Scientist: The binder covers a helical face and nearby loops and strands of a Lactobacillales protein, a bacterial transcription activator effector binding domain.

The target: MNEQRFTMMNLASREMVGNIQDIIEIVSTVELNNYGEGRFQNGPTMVEFKPTEIENEEQTFKVYLPINEEVSGEGNDGVNWKWIPELDIKKVLRSRVPFDEGIETKLEEMKSYLQENSIPYEDRLILLFSKIYEEYWVDLVIPYV

The starting 63-residue minibinder: SKRPERRLKTFQENKENMKKEFKKLMKKRGITSPEIQKIYFKKYVSVLNSFESALEKKVRLSQ

Backbone model:
Amino acid sequence: MNEQRFTMMNLASREMVGNIQDIIEIVSTVELNNYGEGRFQNGPTMVEFKPTEIENEEQTFKVYLPINEEVSGEGNDGVNWKWIPELDIKKVLRSRVPFDEGIETKLEEMKSYLQENSIPYEDRLILLFSKIYEEYWVDLVIPYV
Amino acid sequence: SKRPERRLKTFQENKENMKKEFKKLMKKRGITSPEIQKIYFKKYVSVLNSFESALEKKVRLSQ
Repeated sequence: MNEQRFTMMNLASREMVGNIQDIIEIVSTVELNNYGEGRFQNGPTMVEFKPTEIENEEQTFKVYLPINEEVSGEGNDGVNWKWIPELDIKKVLRSRVPFDEGIETKLEEMKSYLQENSIPYEDRLILLFSKIYEEYWVDLVIPYV
Repeated sequence: SKRPERRLKTFQENKENMKKEFKKLMKKRGITSPEIQKIYFKKYVSVLNSFESALEKKVRLSQ
């Protein structure tokens, strides 16, 4: 668990609605659709949502794809893409966990750390999905003040 | 509306065609280096397998 600066460049962003239990299907669907459009990622897929909504049956996710090619406006599939040249967050708490262990325990640990140290933080969680040796690893990123 | 078993079966039937189409797409986008193609193809197959595993999990949970 580390305090750091978080910077990601050249992001295509869209919104999706779904359930957190389906997050691997959501991530892989977005990745496959972008490969099908001839767009190749150069970094991890990121998913952002409000952690207070993690127990909801349905919630809105912001999905970010690091792509070296600017994407904006309505795509072929009717999806409205937003281009973000730089996402730069000066203060985040970051931790990494194997996806199979689940993210909820780690999220609670991170929130407890911030609360115990009296650090105000955003109702904002960013997940970064990386596949390492055929396993998904997830970075949890919480912006703080 | 679609049953999890039907979704999985449809995906499995199309998986090899998706791989073939991706190889054509890499060439169309000017990715002709065999070493670079191997890297991108491996990444693409890894995502296909993750999607398949997600569908397989849904089938098991639906039984």

How do they meet?

Colleague: Every structure and outcome here is a computed prediction, not a laboratory measurement. The binder's second helix lies along target E25, S28, L32 and Y35, also reaching K131 and Y136. Its first helix meets target G36, G38 and F40.

Scientist: Do binder mutations F22L, L25M and A54D sacrifice binding strength?

Colleague: Yes, predicted strength falls sharply, and no reliable pose emerges. F22 originally rests against target Y35 and F40, and L25 against G36 and G38. Losing the ring may cost packing, while aspartate at 54 could repel target E25.

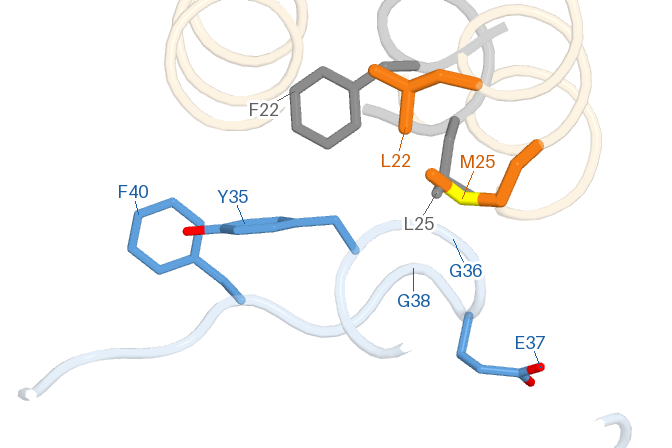
L25M and F22L near target Y35, G36, G38 and F40, with old side chains gray, new ones orange and target residues blue. The close-ups each come from a single predicted structure, whose polar contacts are dashed; the text goes by what most predictions agree on, which may be fewer bonds.

Scientist: Do Y44N and F51Y compromise recognition?

Colleague: Yes, predicted recognition suffers badly, leaving the placement uncertain. Both original rings contact target L32. Asparagine offers less nonpolar surface, and the added hydroxyl at 51 may be awkward to bury.

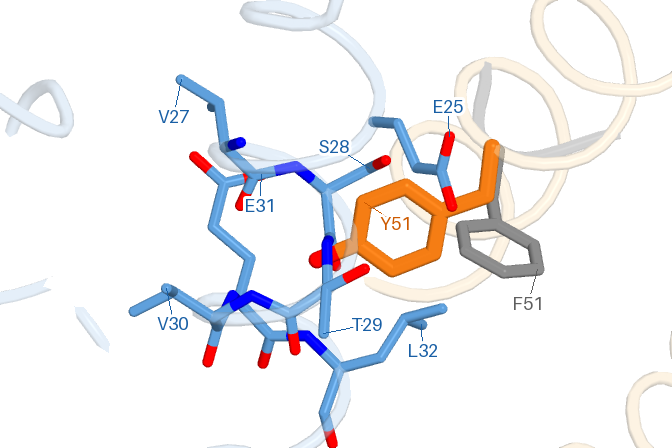
F51Y, overlaid on the earlier pose, near target E25, S28 and L32.

Scientist: Would you expect Y44I and S46Q to loosen the hold?

Colleague: Yes, the modelled hold loosens greatly, with no dependable pose. Isoleucine may not span target L32 and Y35 as Y44 does, and the longer glutamine could disturb S46's hydrogen bonding to target K131.

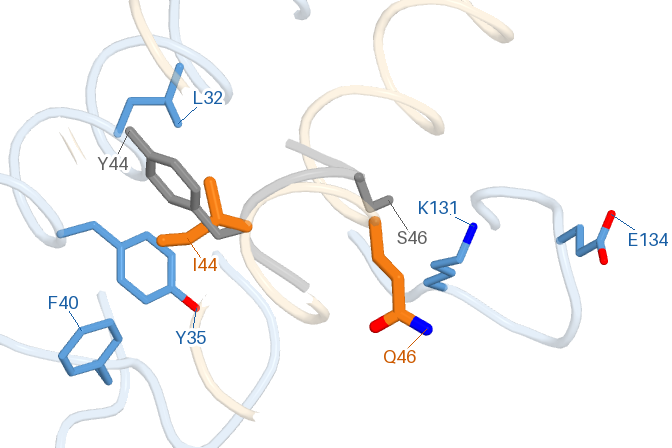
Y44I and S46Q near target L32, Y35 and K131.

Scientist: Do K43M and A54Y cost strength?

Colleague: Yes, a great deal, by prediction. M43 settles against target Y35, and Y54 reaches beyond E25 to I24 and F99. However, binder L25 and R29 lose contacts around target G38 and F40, suggesting that the added bulk shifts the binder.

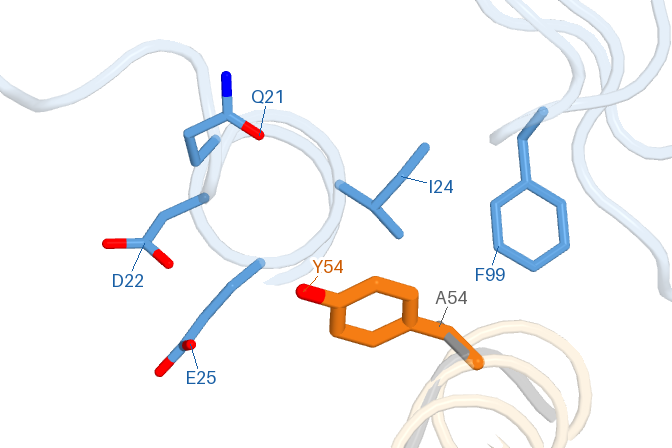
A54Y, with the old binder overlaid on the new pose, near target I24, E25 and F99.

Scientist: Do Y40I and S50T compromise recognition?

Colleague: No, predicted recognition improves, and this variant becomes the incumbent. Binder I40 still meets target F40. T50 keeps the hydrogen bond to target K131 and rests on Y136, though it loses serine's bond to that tyrosine. Threonine's methyl may fit snugly, but either mutation could be responsible.

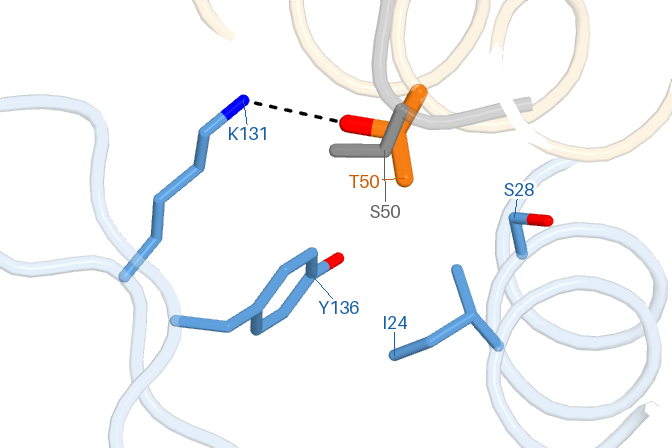
S50T near target S28, K131 and Y136.

Scientist: Would L25I, Q37R and V47I loosen the hold?

Colleague: No, the modelled hold tightens, and all three are carried forward. I47 extends from target S28 and L32 to E31 and Y35, and binder K43 now leans on Y35 too. I25 keeps target G36 but leaves G38, while R37 has no consistent partner. Broader packing may help, though no mutation is isolated.

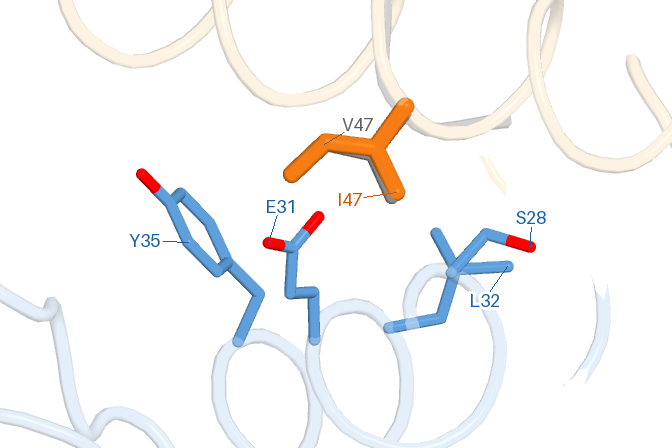
V47I near target S28, E31, L32 and Y35.

Scientist: Do I25L and K43H sacrifice strength?

Colleague: Yes, predicted strength drops steeply. L25 regains target G38, and H43 touches Y35 just as lysine does. Those contacts don't explain the loss.

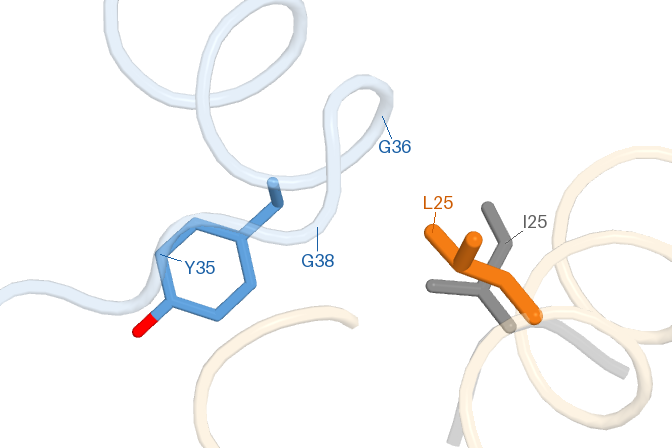
I25L near target Y35, G36 and G38.

Scientist: Is recognition compromised by L48V and K58Y?

Colleague: Yes, severely in the prediction, which finds no convincing pose. Valine may fall short of target L32, where L48 sits. Tyrosine lacks the positive charge that pairs K58 with target D22 and E25.

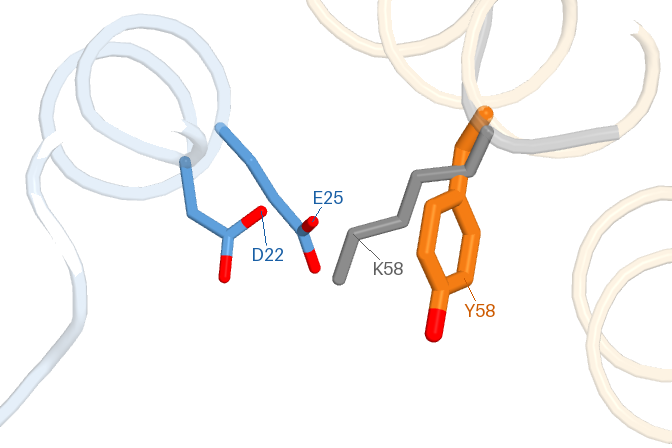
K58Y, overlaid on the earlier pose, near target D22 and E25.

Scientist: Would you expect I47V and A54Q to loosen the hold?

Colleague: No, it is predicted to tighten, giving a new incumbent. V47 retreats to target S28 and L32, and binder K43 leaves Y35. Q54 reaches target I24 as well as E25, while binder R29 shifts its packing from G38 to F40. Glutamine may offer reach without aspartate's charge or tyrosine's bulk. Evidently the larger residue at 47 is dispensable here.

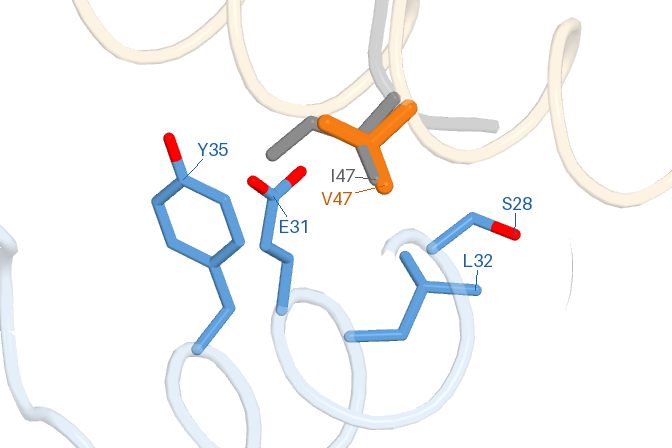
I47V near target S28, E31, L32 and Y35.

Scientist: Do I25K and R29K sacrifice strength?

Colleague: Yes, the computed loss is large. K25 adds a hydrogen bond to the backbone of target G36. K29 retains arginine's bond to the G38 backbone and its salt bridge with E69, but leaves F40, and binder F51 leaves target E25. Arginine's flat end may suit F40 better, so charge alone may not suffice.

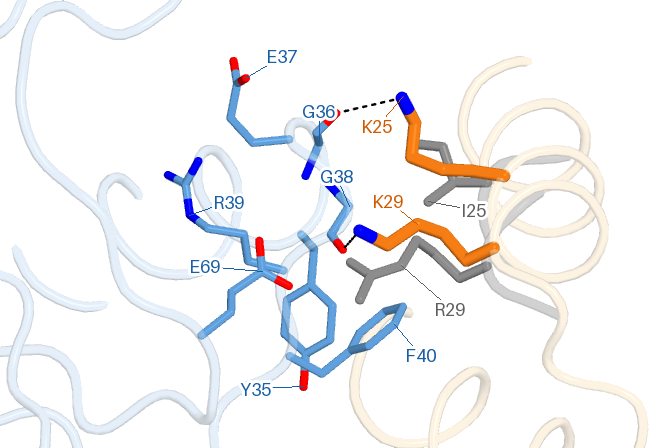
R29K and I25K near target G36, G38, F40 and E69.

Scientist: Do R7A, F51S and L55F compromise recognition?

Colleague: Yes, predicted recognition deteriorates greatly, and the pose is unresolved. Alanine cannot form R7's salt bridge with target E25, and serine probably leaves a gap where F51 covers E25, S28, T29 and L32. L55 only grazes E25, so its replacement is harder to interpret.

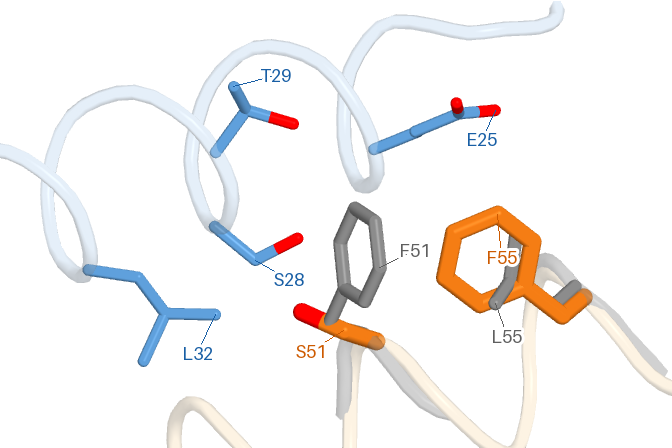
F51S and L55F, overlaid on the earlier pose, near target E25, S28, T29 and L32.

Scientist: Would R29D and Y44F loosen the hold?

Colleague: Yes, the modelled hold is far looser, without a trustworthy pose. Aspartate puts a negative charge where arginine pairs with target E69, probably causing repulsion. F44 keeps the ring but lacks the hydroxyl.

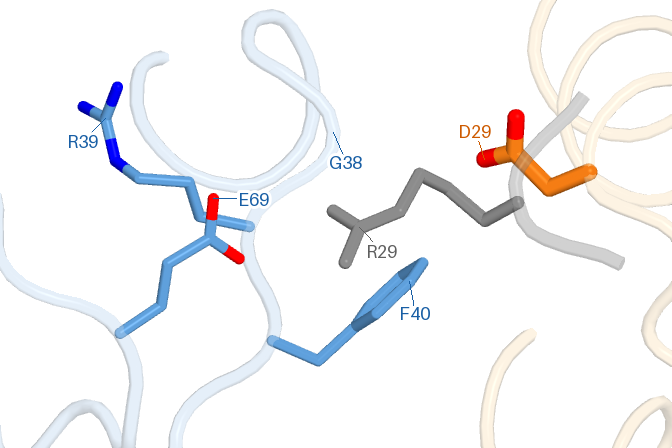
R29D, overlaid on the earlier pose, near target G38, F40 and E69.

Scientist: Is strength sacrificed with R29F and Y44L?

Colleague: Yes, heavily, according to a prediction that cannot place the binder reliably. Phenylalanine's ring can neither hydrogen-bond to target G38 nor pair with E69. Leucine may cover target L32 and Y35 less well than tyrosine.

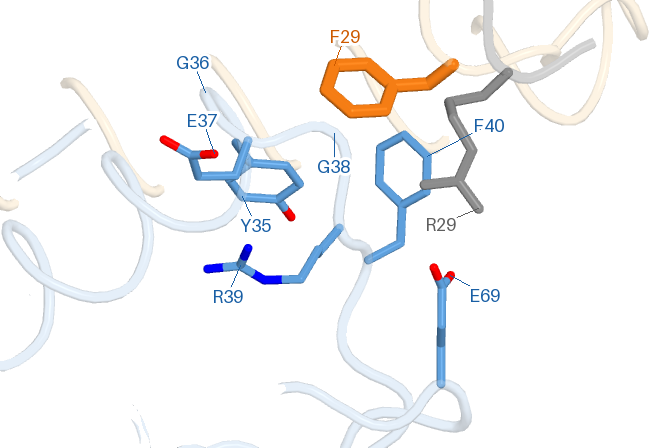
R29F, overlaid on the earlier pose, near target G38, F40 and E69.

Scientist: Do I25M, S46D and K58Q compromise recognition?

Colleague: Yes, predicted recognition is much poorer, with no clear pose. Methionine replaces compact isoleucine against target G36, and glutamine removes the charge facing D22 and E25. Aspartate might pair with target K131, serine's partner, but any benefit fails to rescue the variant.

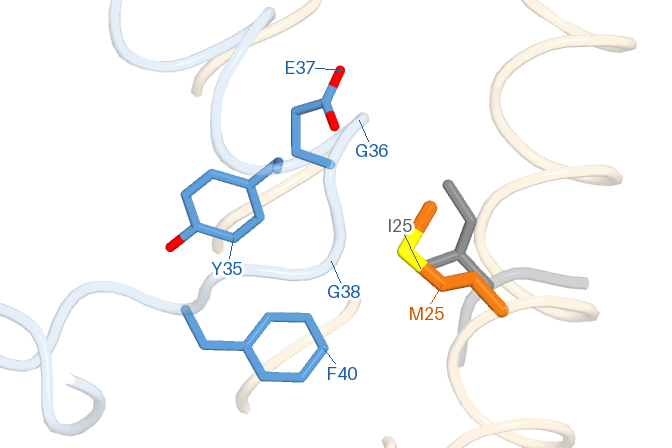
I25M near target Y35, G36 and G38.

Scientist: Would you expect I25S and Y44F to loosen the hold?

Colleague: Yes, the predicted hold weakens substantially. F44 still lies against target L32 and Y35, and binder V47 gains E31 and Y35. S25, however, loses target G36 and merely brushes G38. That lost packing is a plausible cause, though the missing hydroxyl at 44 could also matter.

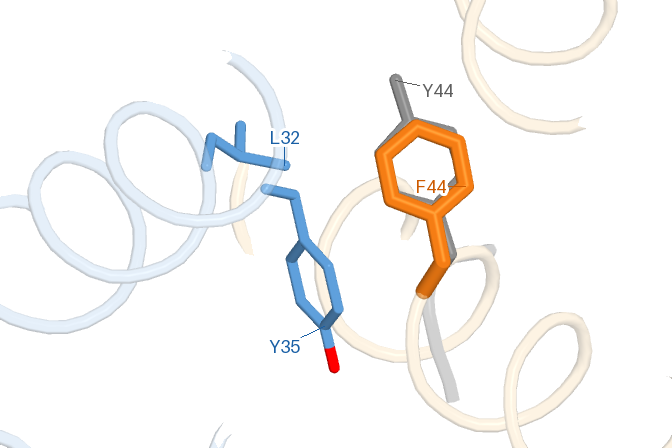
Y44F near target L32 and Y35.

Scientist: Do R29M and Y44R sacrifice strength?

Colleague: Yes, predicted strength plunges, and no credible pose remains. Methionine cannot reproduce arginine's polar links to target G38 and E69, while R44 brings charge to the largely nonpolar patch of L32 and Y35.

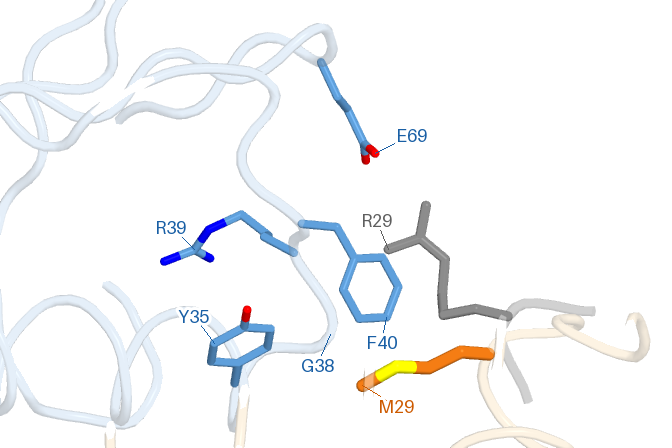
R29M, overlaid on the earlier pose, near target G38, F40 and E69.

Scientist: Which design is best overall?

Colleague: The incumbent carrying L25I, Q37R, Y40I, S50T and A54Q, with valine restored at 47. It is predicted to bind far better than the start, and its interface is modelled with confidence.

Its sequence: SKRPERRLKTFQENKENMKKEFKKIMKKRGITSPEIRKIIFKKYVSVLNTFESQLEKKVRLSQ

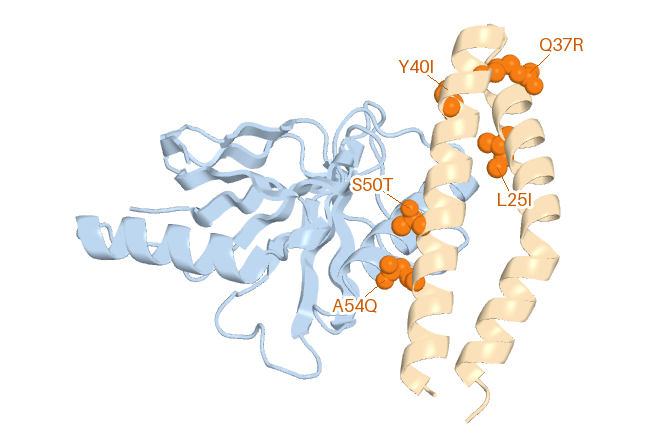
The final complex, with the target pale blue, the binder pale orange and side chains differing from the start as orange spheres.

Scientist: So what does this target want from a binder?

Colleague: The predictions favor a nonpolar center: binder Y44, V47, L48 and F51 around target L32, with F22, I31 and I40 on target F40, and I25 against G36. At the edges, they favor positive R7 and K58 facing target E25, with K58 also reaching D22. They favor arginine at 29, which combines a hydrogen bond to target G38, packing on F40 and a salt bridge with E69. Modest polar side chains complete the interface, with binder S46 bonding to target K131, T50 resting on Y136, and Q54 against I24 and E25.

They disfavor variants that shrink the central side chains, replace Y44 or R29, remove the positive charges or put acids beside target E25 or E69. Since the mutations always come in groups, these preferences for individual positions remain inferences.